# Side-chain swaps in an antibody against a phage helix-turn-helix protein

The target is a helix-turn-helix DNA-binding protein, or possibly one domain of it, from an unclassified Caudoviricetes phage. Its site spans helices and adjoining loops, mixing hydrophobic and charged side chains.

Target sequence: MTRLTHTCLTSYMNHEVTLISTSEVAKAFGVGRPAVSRWVRSGKLKPALTTPGGHHKFDKAAIAALIEESTSGCITEPEQARSA

Starting antibody Fv: VH: QVQLVQSGAEVKKPGSSVKVSCKASGGSIYNMFISWVRQAPGQGLEWMGWIFAMLEVANYAQKFQGRVIITADESSNTAYMELNSLKSEDTAVYYCAKRQREPEEEGGEYVLKLKDIWGQGTMVTVSS VL: DIVLTQTPLSLPVSLGDQASISCRSSQSVDNYINPDALHWYLQKPGQSPKLLIYKISNRASGVPDRFSGSGSGTDFTLKISRVEAEDLGVYFCSQPDETNRVTFGAGTKLELK

Predicted complex (target, then binder):
């Protein structure tokens, strides 16, 4: 049985994807675009896709979750998994 | 579970600075969005700013821009709010807070709902 | 800056009453990152505030179903179907702007008659 602490949050964000630009992410955090680009290069933030022109696009809901949420446990089953 | 424990009450003179600490347990401050909110006696809540240490980013209410510095120290698992050039109007209880998702059973199924965690508050009194 | 106007500022009740608290925003809750980000908090006497309702109508973890939120645009309402003693305290609405800076309303004190 797979432990789903942080990955459960990521899996829970499987929904209709609305994409936002680097500029829109920067605005949400109150920073400039170069900061967001540094986050992507350092692996701290992962784009949903990168266009052929090299423009990063981000999942809007995933960015919103970072702002509203921090780490917590995710429980896929009760402590007594099969009898719950 | 995550807890936030704040430093003790302080009495300060006008023109000085205060640095309130917020120590996290049950999780790493690195991954937390920590907000700072104050409440003057008998008054409402006033948001001051937030920090997200993983992205090395903080944001402040315009009213406090230039007077407030919010930081986090990963090694001590502690966030800090420093307020400079104190005035009597800065007398308040200062809170740190974060949100998190919690599983909750609803109708025989588990759903994720938001919950917040608040520090106990730190009274800062500014008087001559 | 967003301005949130709560009415009434004080709401005297008897236990078992229905209660209704209004929050009016100077700006629509069309935050492009987090739409509908109008939240409600309860601060019980002598305690820290606690999230009650998020995104207009979603109950936070552990919040009983006698609490409900509604509204759209700039006008929002928190309702309590049957007030209990543990519900007494001050209710705040909150809303972030587009850079996720937060504003609180002035609060509504729910108190016994």

Residues are numbered sequentially along each chain, not by an antibody convention. All structures and binding effects here are computed, not measured in a laboratory. Each mutant is compared with the parent, the best design so far.

1. Isoleucine goes in place of heavy-chain Leu55, which rests in CDR-H2 against target Phe29, Trp39 and Lys44. The modelled interaction gets weaker. Isoleucine keeps a backbone hydrogen bond to Trp39 but misses Lys44, and heavy-chain Val57 leaves Phe29. Branching nearer the backbone may fit this patch poorly.

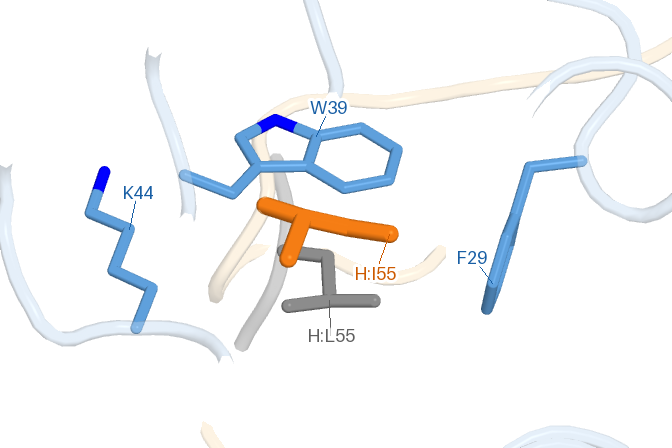
Isoleucine (orange) in place of heavy-chain Leu55 (gray), with target Phe29, Trp39 and Lys44 (blue). The close-ups each come from a single predicted structure, whose polar contacts are dashed; the text goes by what most predictions agree on, which may be fewer bonds.

2. This mutant has tyrosine in place of heavy-chain Phe33, isoleucine in place of heavy-chain Leu112 and proline in place of light-chain Glu98. The old residues respectively contact target Ile67, graze Cys8 and form a salt bridge with Lys27. It is predicted to bind worse. The antibody shifts, and proline cannot pair with Lys27, one possible cost among several.

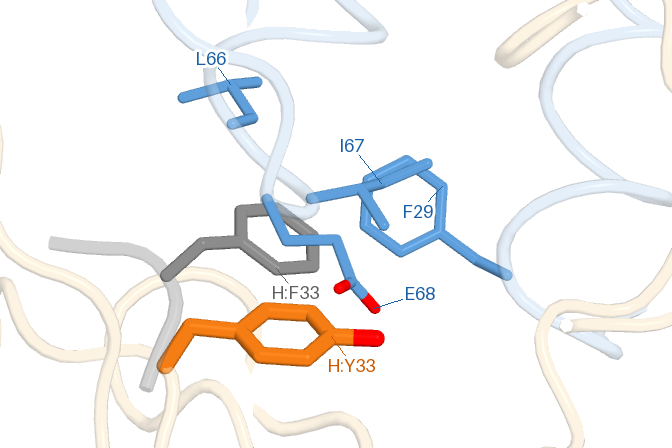
Tyrosine in place of heavy-chain Phe33, with target Phe29, Leu66, Ile67 and Glu68.

3. Histidine replaces heavy-chain Arg99, which skims target Glu68 to Ser70. Phenylalanine replaces light-chain Tyr32, which lies against Glu24, and isoleucine replaces light-chain Asn100, which hydrogen-bonds to Ala28's backbone. Together they are expected to reduce affinity. The pose moves, and losing both the Ala28 bond and the Lys27 salt bridge may outweigh phenylalanine's new contact with Ile20.

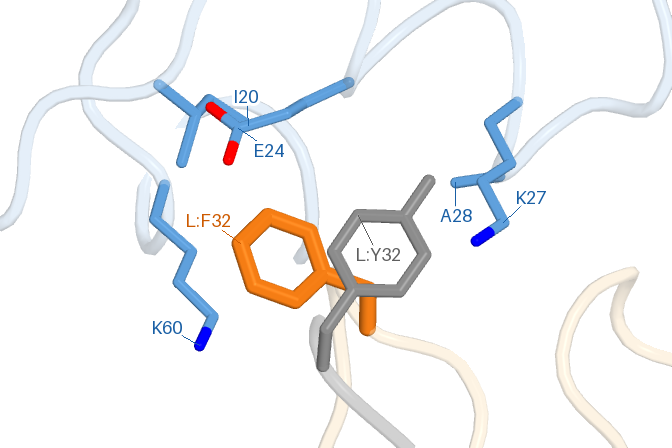
Phenylalanine in place of light-chain Tyr32, with target Ile20, Glu24, Lys27, Ala28 and Lys60.

4. Isoleucine is tried in place of heavy-chain Phe33, the CDR-H1 residue against target Ile67. Predicted binding is about the same, and the parent stays. Isoleucine still covers Ile67, suggesting that this hydrophobic contact needs no aromatic ring.

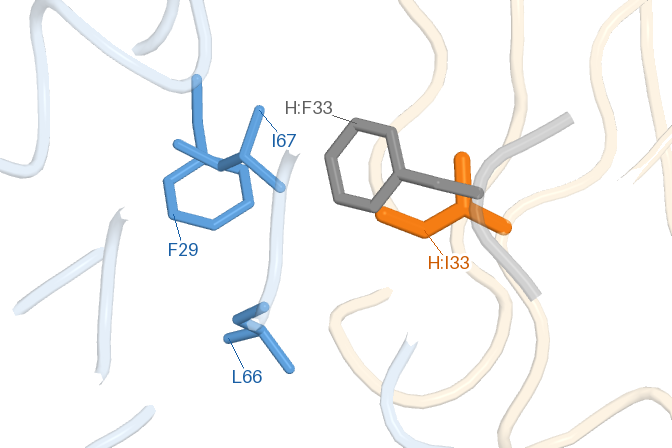
Isoleucine in place of heavy-chain Phe33, with target Phe29, Leu66 and Ile67.

5. Glycine replaces heavy-chain Asn59 and tyrosine replaces heavy-chain Leu112, both peripheral, while asparagine replaces light-chain Tyr32, which touches target Glu24 and bonds through its backbone to Lys60. The modelled interaction hardly changes, so the parent stands. The pose shifts and the new residues make glancing contacts at most, hinting that the old side chains are dispensable.

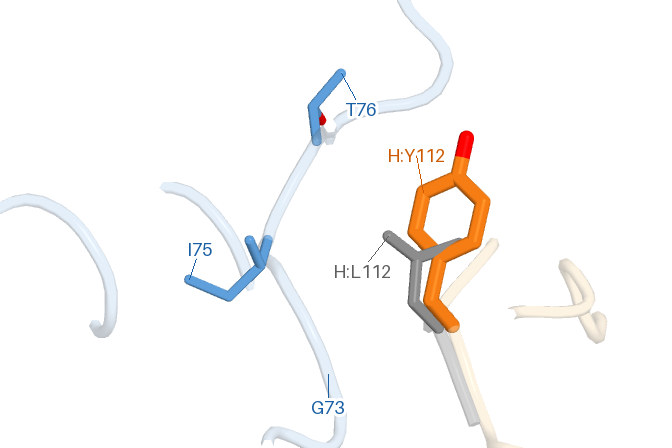
Tyrosine in place of heavy-chain Leu112, with target Gly73, Ile75 and Thr76 and the old antibody laid onto the new pose.

6. Tyrosine in place of heavy-chain Phe33, target Ile67's partner, now comes alone. The mutant is a poorer predicted binder. Tyrosine keeps Ile67 and adds Ser70, so the contacts do not explain the decline. Its hydroxyl may be costly to bury.

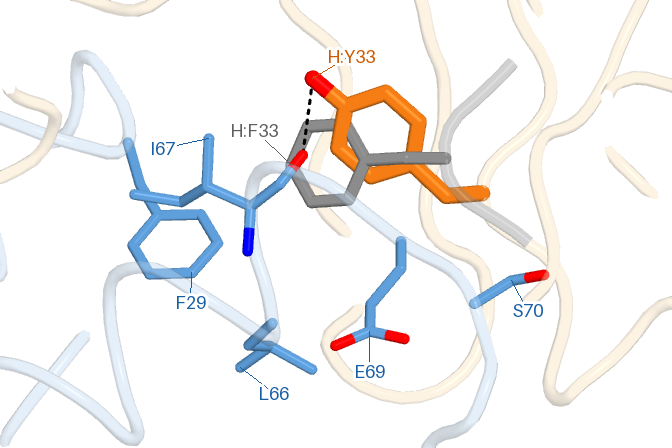
Tyrosine in place of heavy-chain Phe33, with target Phe29, Leu66, Ile67, Glu69 and Ser70.

7. Glycine replaces heavy-chain Tyr110, which has no lasting target contact, and proline replaces light-chain Asn100, which bonds to target Ala28 and touches Ile67. The modelled interaction weakens. Proline touches Ala28 but cannot donate a hydrogen bond, and heavy-chain Trp50 leaves Phe29 as the antibody shifts. Either swap could be responsible.

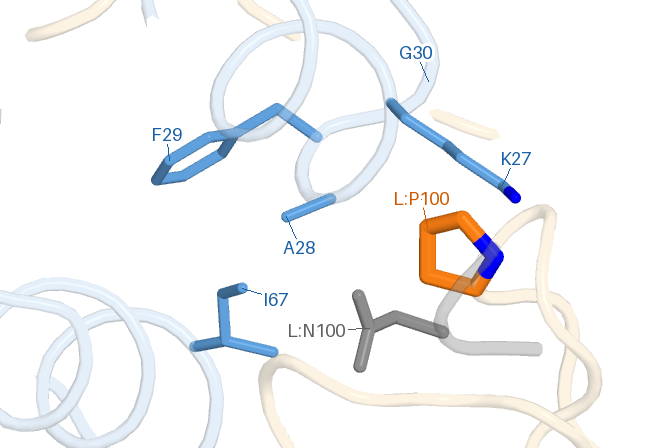
Proline in place of light-chain Asn100, with target Lys27, Ala28, Phe29, Gly30 and Ile67.

8. Serine goes in place of heavy-chain Asn31, which brushes target Ser70 and Thr71, and glutamine in place of heavy-chain Arg101, which lies against Glu69 with a backbone hydrogen bond. Expected affinity is essentially unchanged, and neither swap is kept. Glutamine also hydrogen-bonds to Glu69, so a positive charge seems optional here.

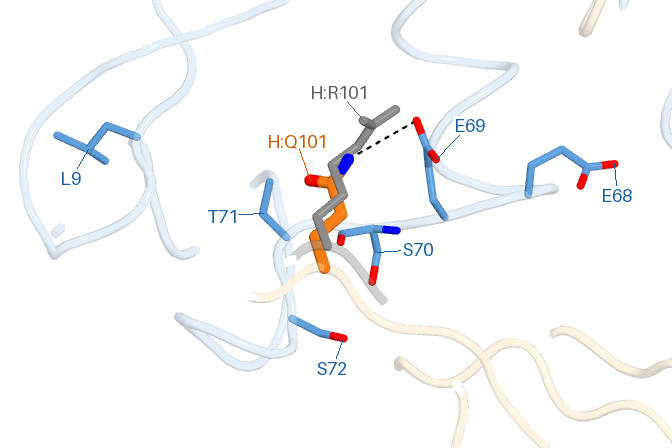
Glutamine in place of heavy-chain Arg101, with target Leu9 and Glu68 through Ser72.

9. Serines replace light-chain Tyr32, beside target Glu24 and Lys60, and light-chain Ile33, which nestles against Ala28 and Ala64. This mutant is predicted to bind worse. Ser32 makes no lasting contact, and Ser33 offers only a backbone bond to Lys60. Uncovering the alanines plausibly costs hydrophobic burial, though the swaps are not separated.

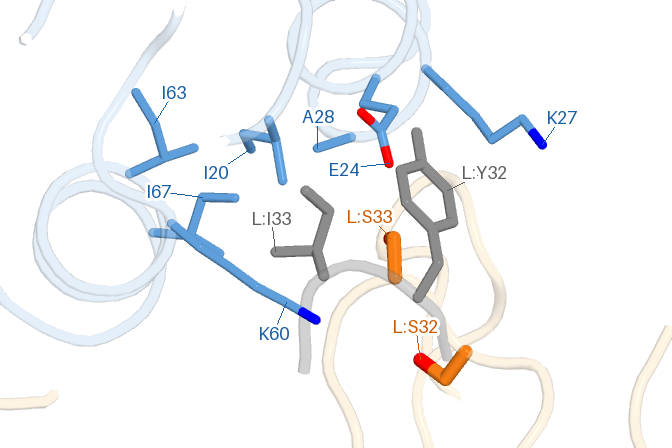
Serines in place of light-chain Tyr32 and Ile33, with target Ile20, Glu24, Lys27, Ala28, Lys60, Ile63 and Ile67.

10. Isoleucine replaces both heavy-chain Leu55, on the patch around target Trp39, and light-chain Lys55, which forms a salt bridge with Glu68. The modelled interaction gets much weaker. Light-chain Ile55 makes no lasting contact. Since the heavy-chain swap alone costs less in mutant 1, the broken charge pair probably accounts for the extra drop.

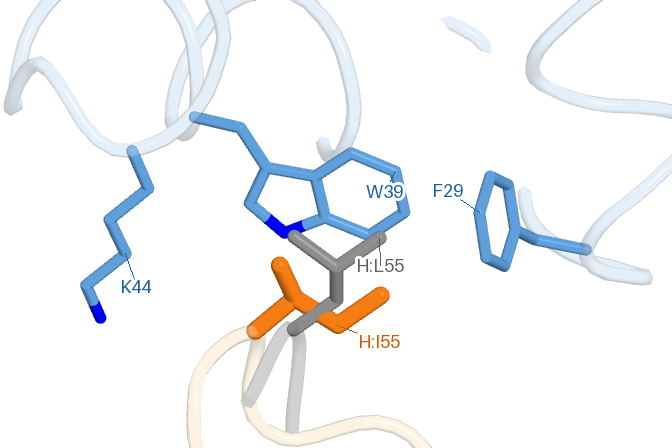
Isoleucine in place of heavy-chain Leu55, with target Phe29, Trp39 and Lys44.

11. Isoleucine replaces heavy-chain Phe33, against target Ile67; lysine replaces heavy-chain Gln100, which skims Glu69 and Ser70; and aspartate replaces light-chain Tyr32, against Glu24. The combination is expected to reduce affinity. Isoleucine alone is neutral, so suspicion falls on the new charges. Aspartate keeps the Lys60 backbone bond but may be repelled by Glu24.

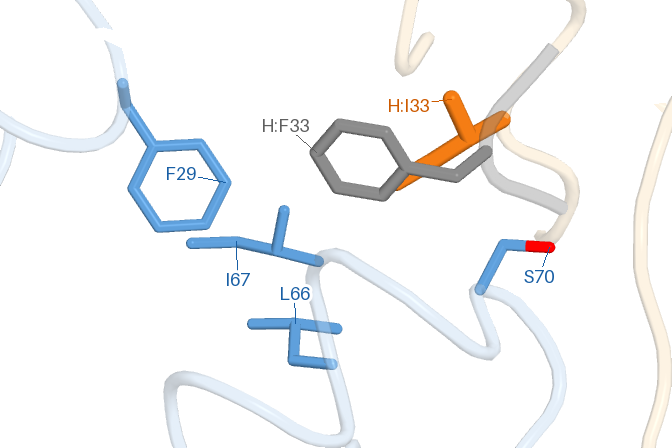
Isoleucine in place of heavy-chain Phe33, with target Phe29, Leu66, Ile67 and Ser70.

12. Valine goes in place of light-chain Tyr32, the CDR-L1 residue touching target Glu24 and Lys60. The mutant is predicted to bind better and becomes the parent. Valine gives up Glu24 and keeps the backbone bond to Lys60. No new contact explains the gain, but a compact nonpolar side chain may help the loop settle.

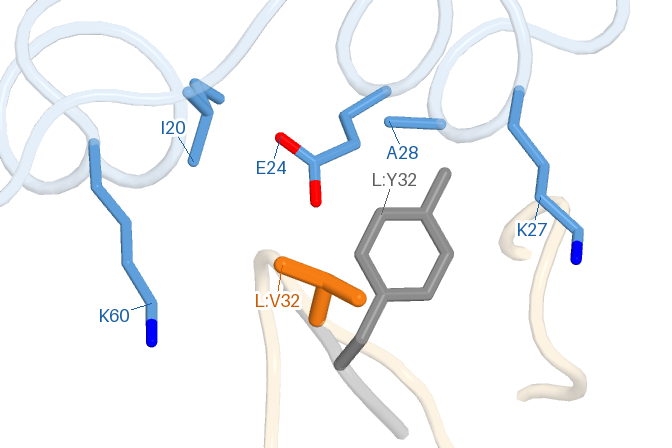
Valine in place of light-chain Tyr32, with target Ile20, Glu24, Lys27, Ala28 and Lys60.

13. Isoleucine replaces heavy-chain Phe33, on target Ile67; alanine replaces heavy-chain Val57, on Phe29 and Trp39; and valine replaces light-chain Asp30, which has no stable contact. The result is a poorer predicted binder. Alanine reaches only Trp39, while heavy-chain Leu55 loses Lys44 and light-chain Ile33 loses Ala28. Thinner packing is a likely cause, though no single swap can be blamed.

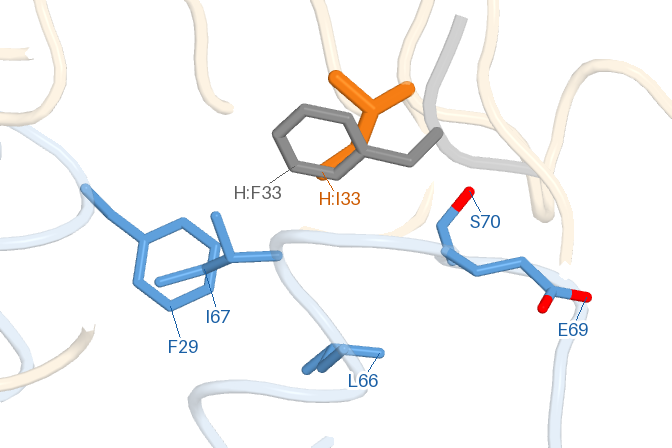
Isoleucine in place of heavy-chain Phe33, with target Phe29, Leu66, Ile67, Glu69 and Ser70.

14. Glutamate replaces heavy-chain Leu112, which in this parent lies against target Cys8 and Cys74. Leucine replaces light-chain Asn34, now only grazing Glu68, and glutamine replaces light-chain Asn100, bonded to Ala28. These swaps are expected to enhance affinity, and all carry forward. Leucine settles against Ala64 and Glu68, glutamine preserves the Ala28 bond and Ile67 contact, and glutamate makes only fleeting contacts. Fuller coverage of the helix may help, but the credit cannot be divided.

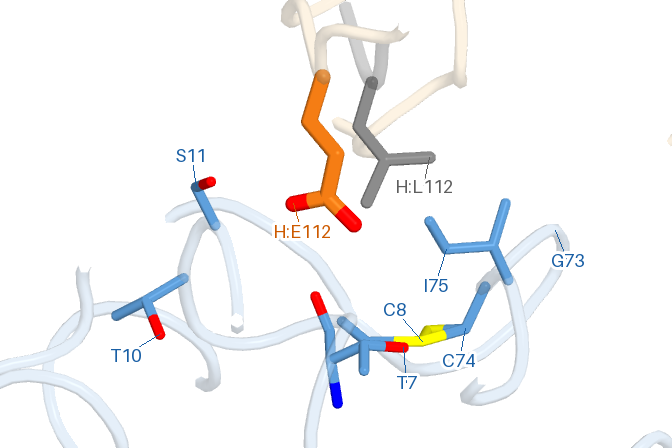
Glutamate in place of heavy-chain Leu112, with target Thr7, Cys8, Thr10, Ser11, Gly73, Cys74 and Ile75.

15. Phenylalanine goes in place of heavy-chain Leu55, now touching target Phe29 and Trp39, and serine in place of light-chain Thr99, against Lys27 and Gly30. The modelled interaction gets stronger, making this the parent. The ring keeps leucine's contacts and adds Lys44, Leu45 and Leu66, apparently filling the hydrophobic patch better. Serine hydrogen-bonds to Lys27's backbone, so either swap may contribute.

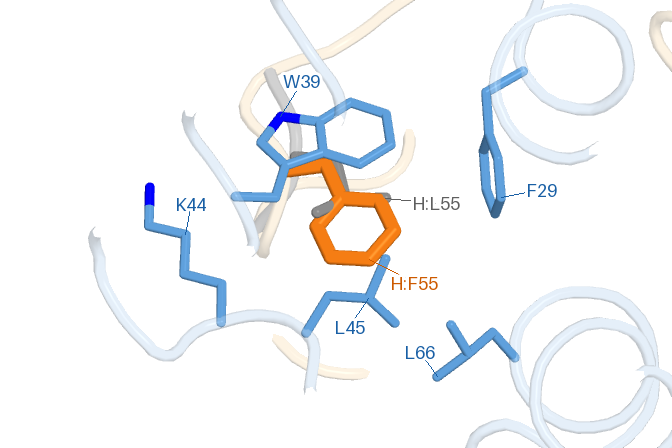
Phenylalanine in place of heavy-chain Leu55, with target Phe29, Trp39, Lys44, Leu45 and Leu66.

16. Methionine replaces heavy-chain Phe33, on target Ile67; serine replaces heavy-chain Phe55, on the Trp39 patch; and isoleucine replaces light-chain Glu98, against Lys27. The mutant is predicted to bind far worse. No reliable pose emerges, so its contacts are unknown. Losing both rings and a charge may remove too much support at once.

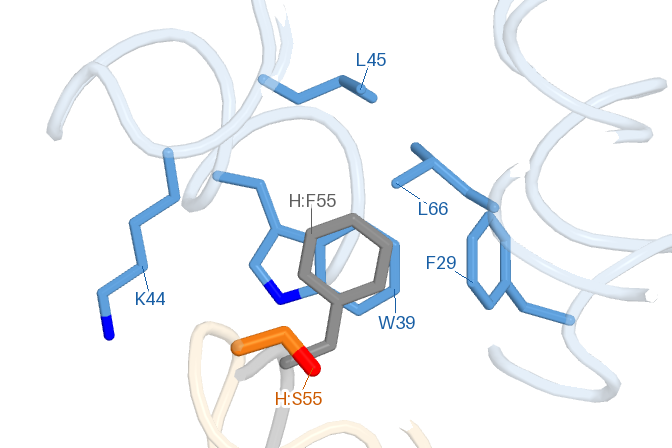
Serine in place of heavy-chain Phe55, with target Phe29, Trp39, Lys44, Leu45 and Leu66.

Mutant 15 is the best overall, a far better predicted binder than the start, with a confidently modelled interface. It carries heavy-chain Phe55 and Glu112 and light-chain Val32, Leu34, Ser99 and Gln100.

Final sequence: VH: QVQLVQSGAEVKKPGSSVKVSCKASGGSIYNMFISWVRQAPGQGLEWMGWIFAMFEVANYAQKFQGRVIITADESSNTAYMELNSLKSEDTAVYYCAKRQREPEEEGGEYVEKLKDIWGQGTMVTVSS VL: DIVLTQTPLSLPVSLGDQASISCRSSQSVDNVILPDALHWYLQKPGQSPKLLIYKISNRASGVPDRFSGSGSGTDFTLKISRVEAEDLGVYFCSQPDESQRVTFGAGTKLELK

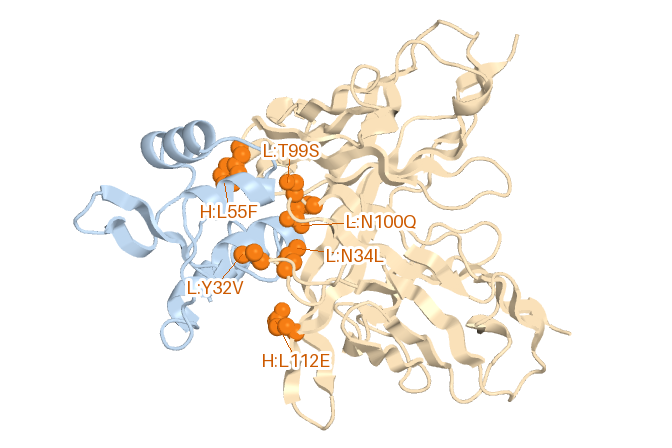
The final complex, with the target pale blue, the antibody pale orange and side chains that differ from the start as orange spheres.

Against this target, the predictions favor hydrophobic coverage supported by polar anchors. In the heavy chain, position 55 suits a large nonpolar residue such as phenylalanine over target Phe29, Trp39, Leu45 and Leu66, with Trp50, Phe52 and Val57 alongside. Position 33 accepts phenylalanine or isoleucine against target Ile67.

In the light chain, the predictions favor valine at 32 and aliphatic residues at 33 and 34 around target Ala64. Lysine at 55 pairs with target Glu68, while serine at 99 and an amide at 100 bond to the backbones of target Lys27 and Ala28.

The swaps to avoid on predicted grounds are tyrosine at heavy-chain 33, isoleucine at heavy-chain 55 and removal of the charge at light-chain 55. Shrinking the hydrophobic anchors, or losing light-chain Glu98 or the hydrogen-bond donor at light-chain 100, also looks unfavorable, though that evidence comes only from combined swaps.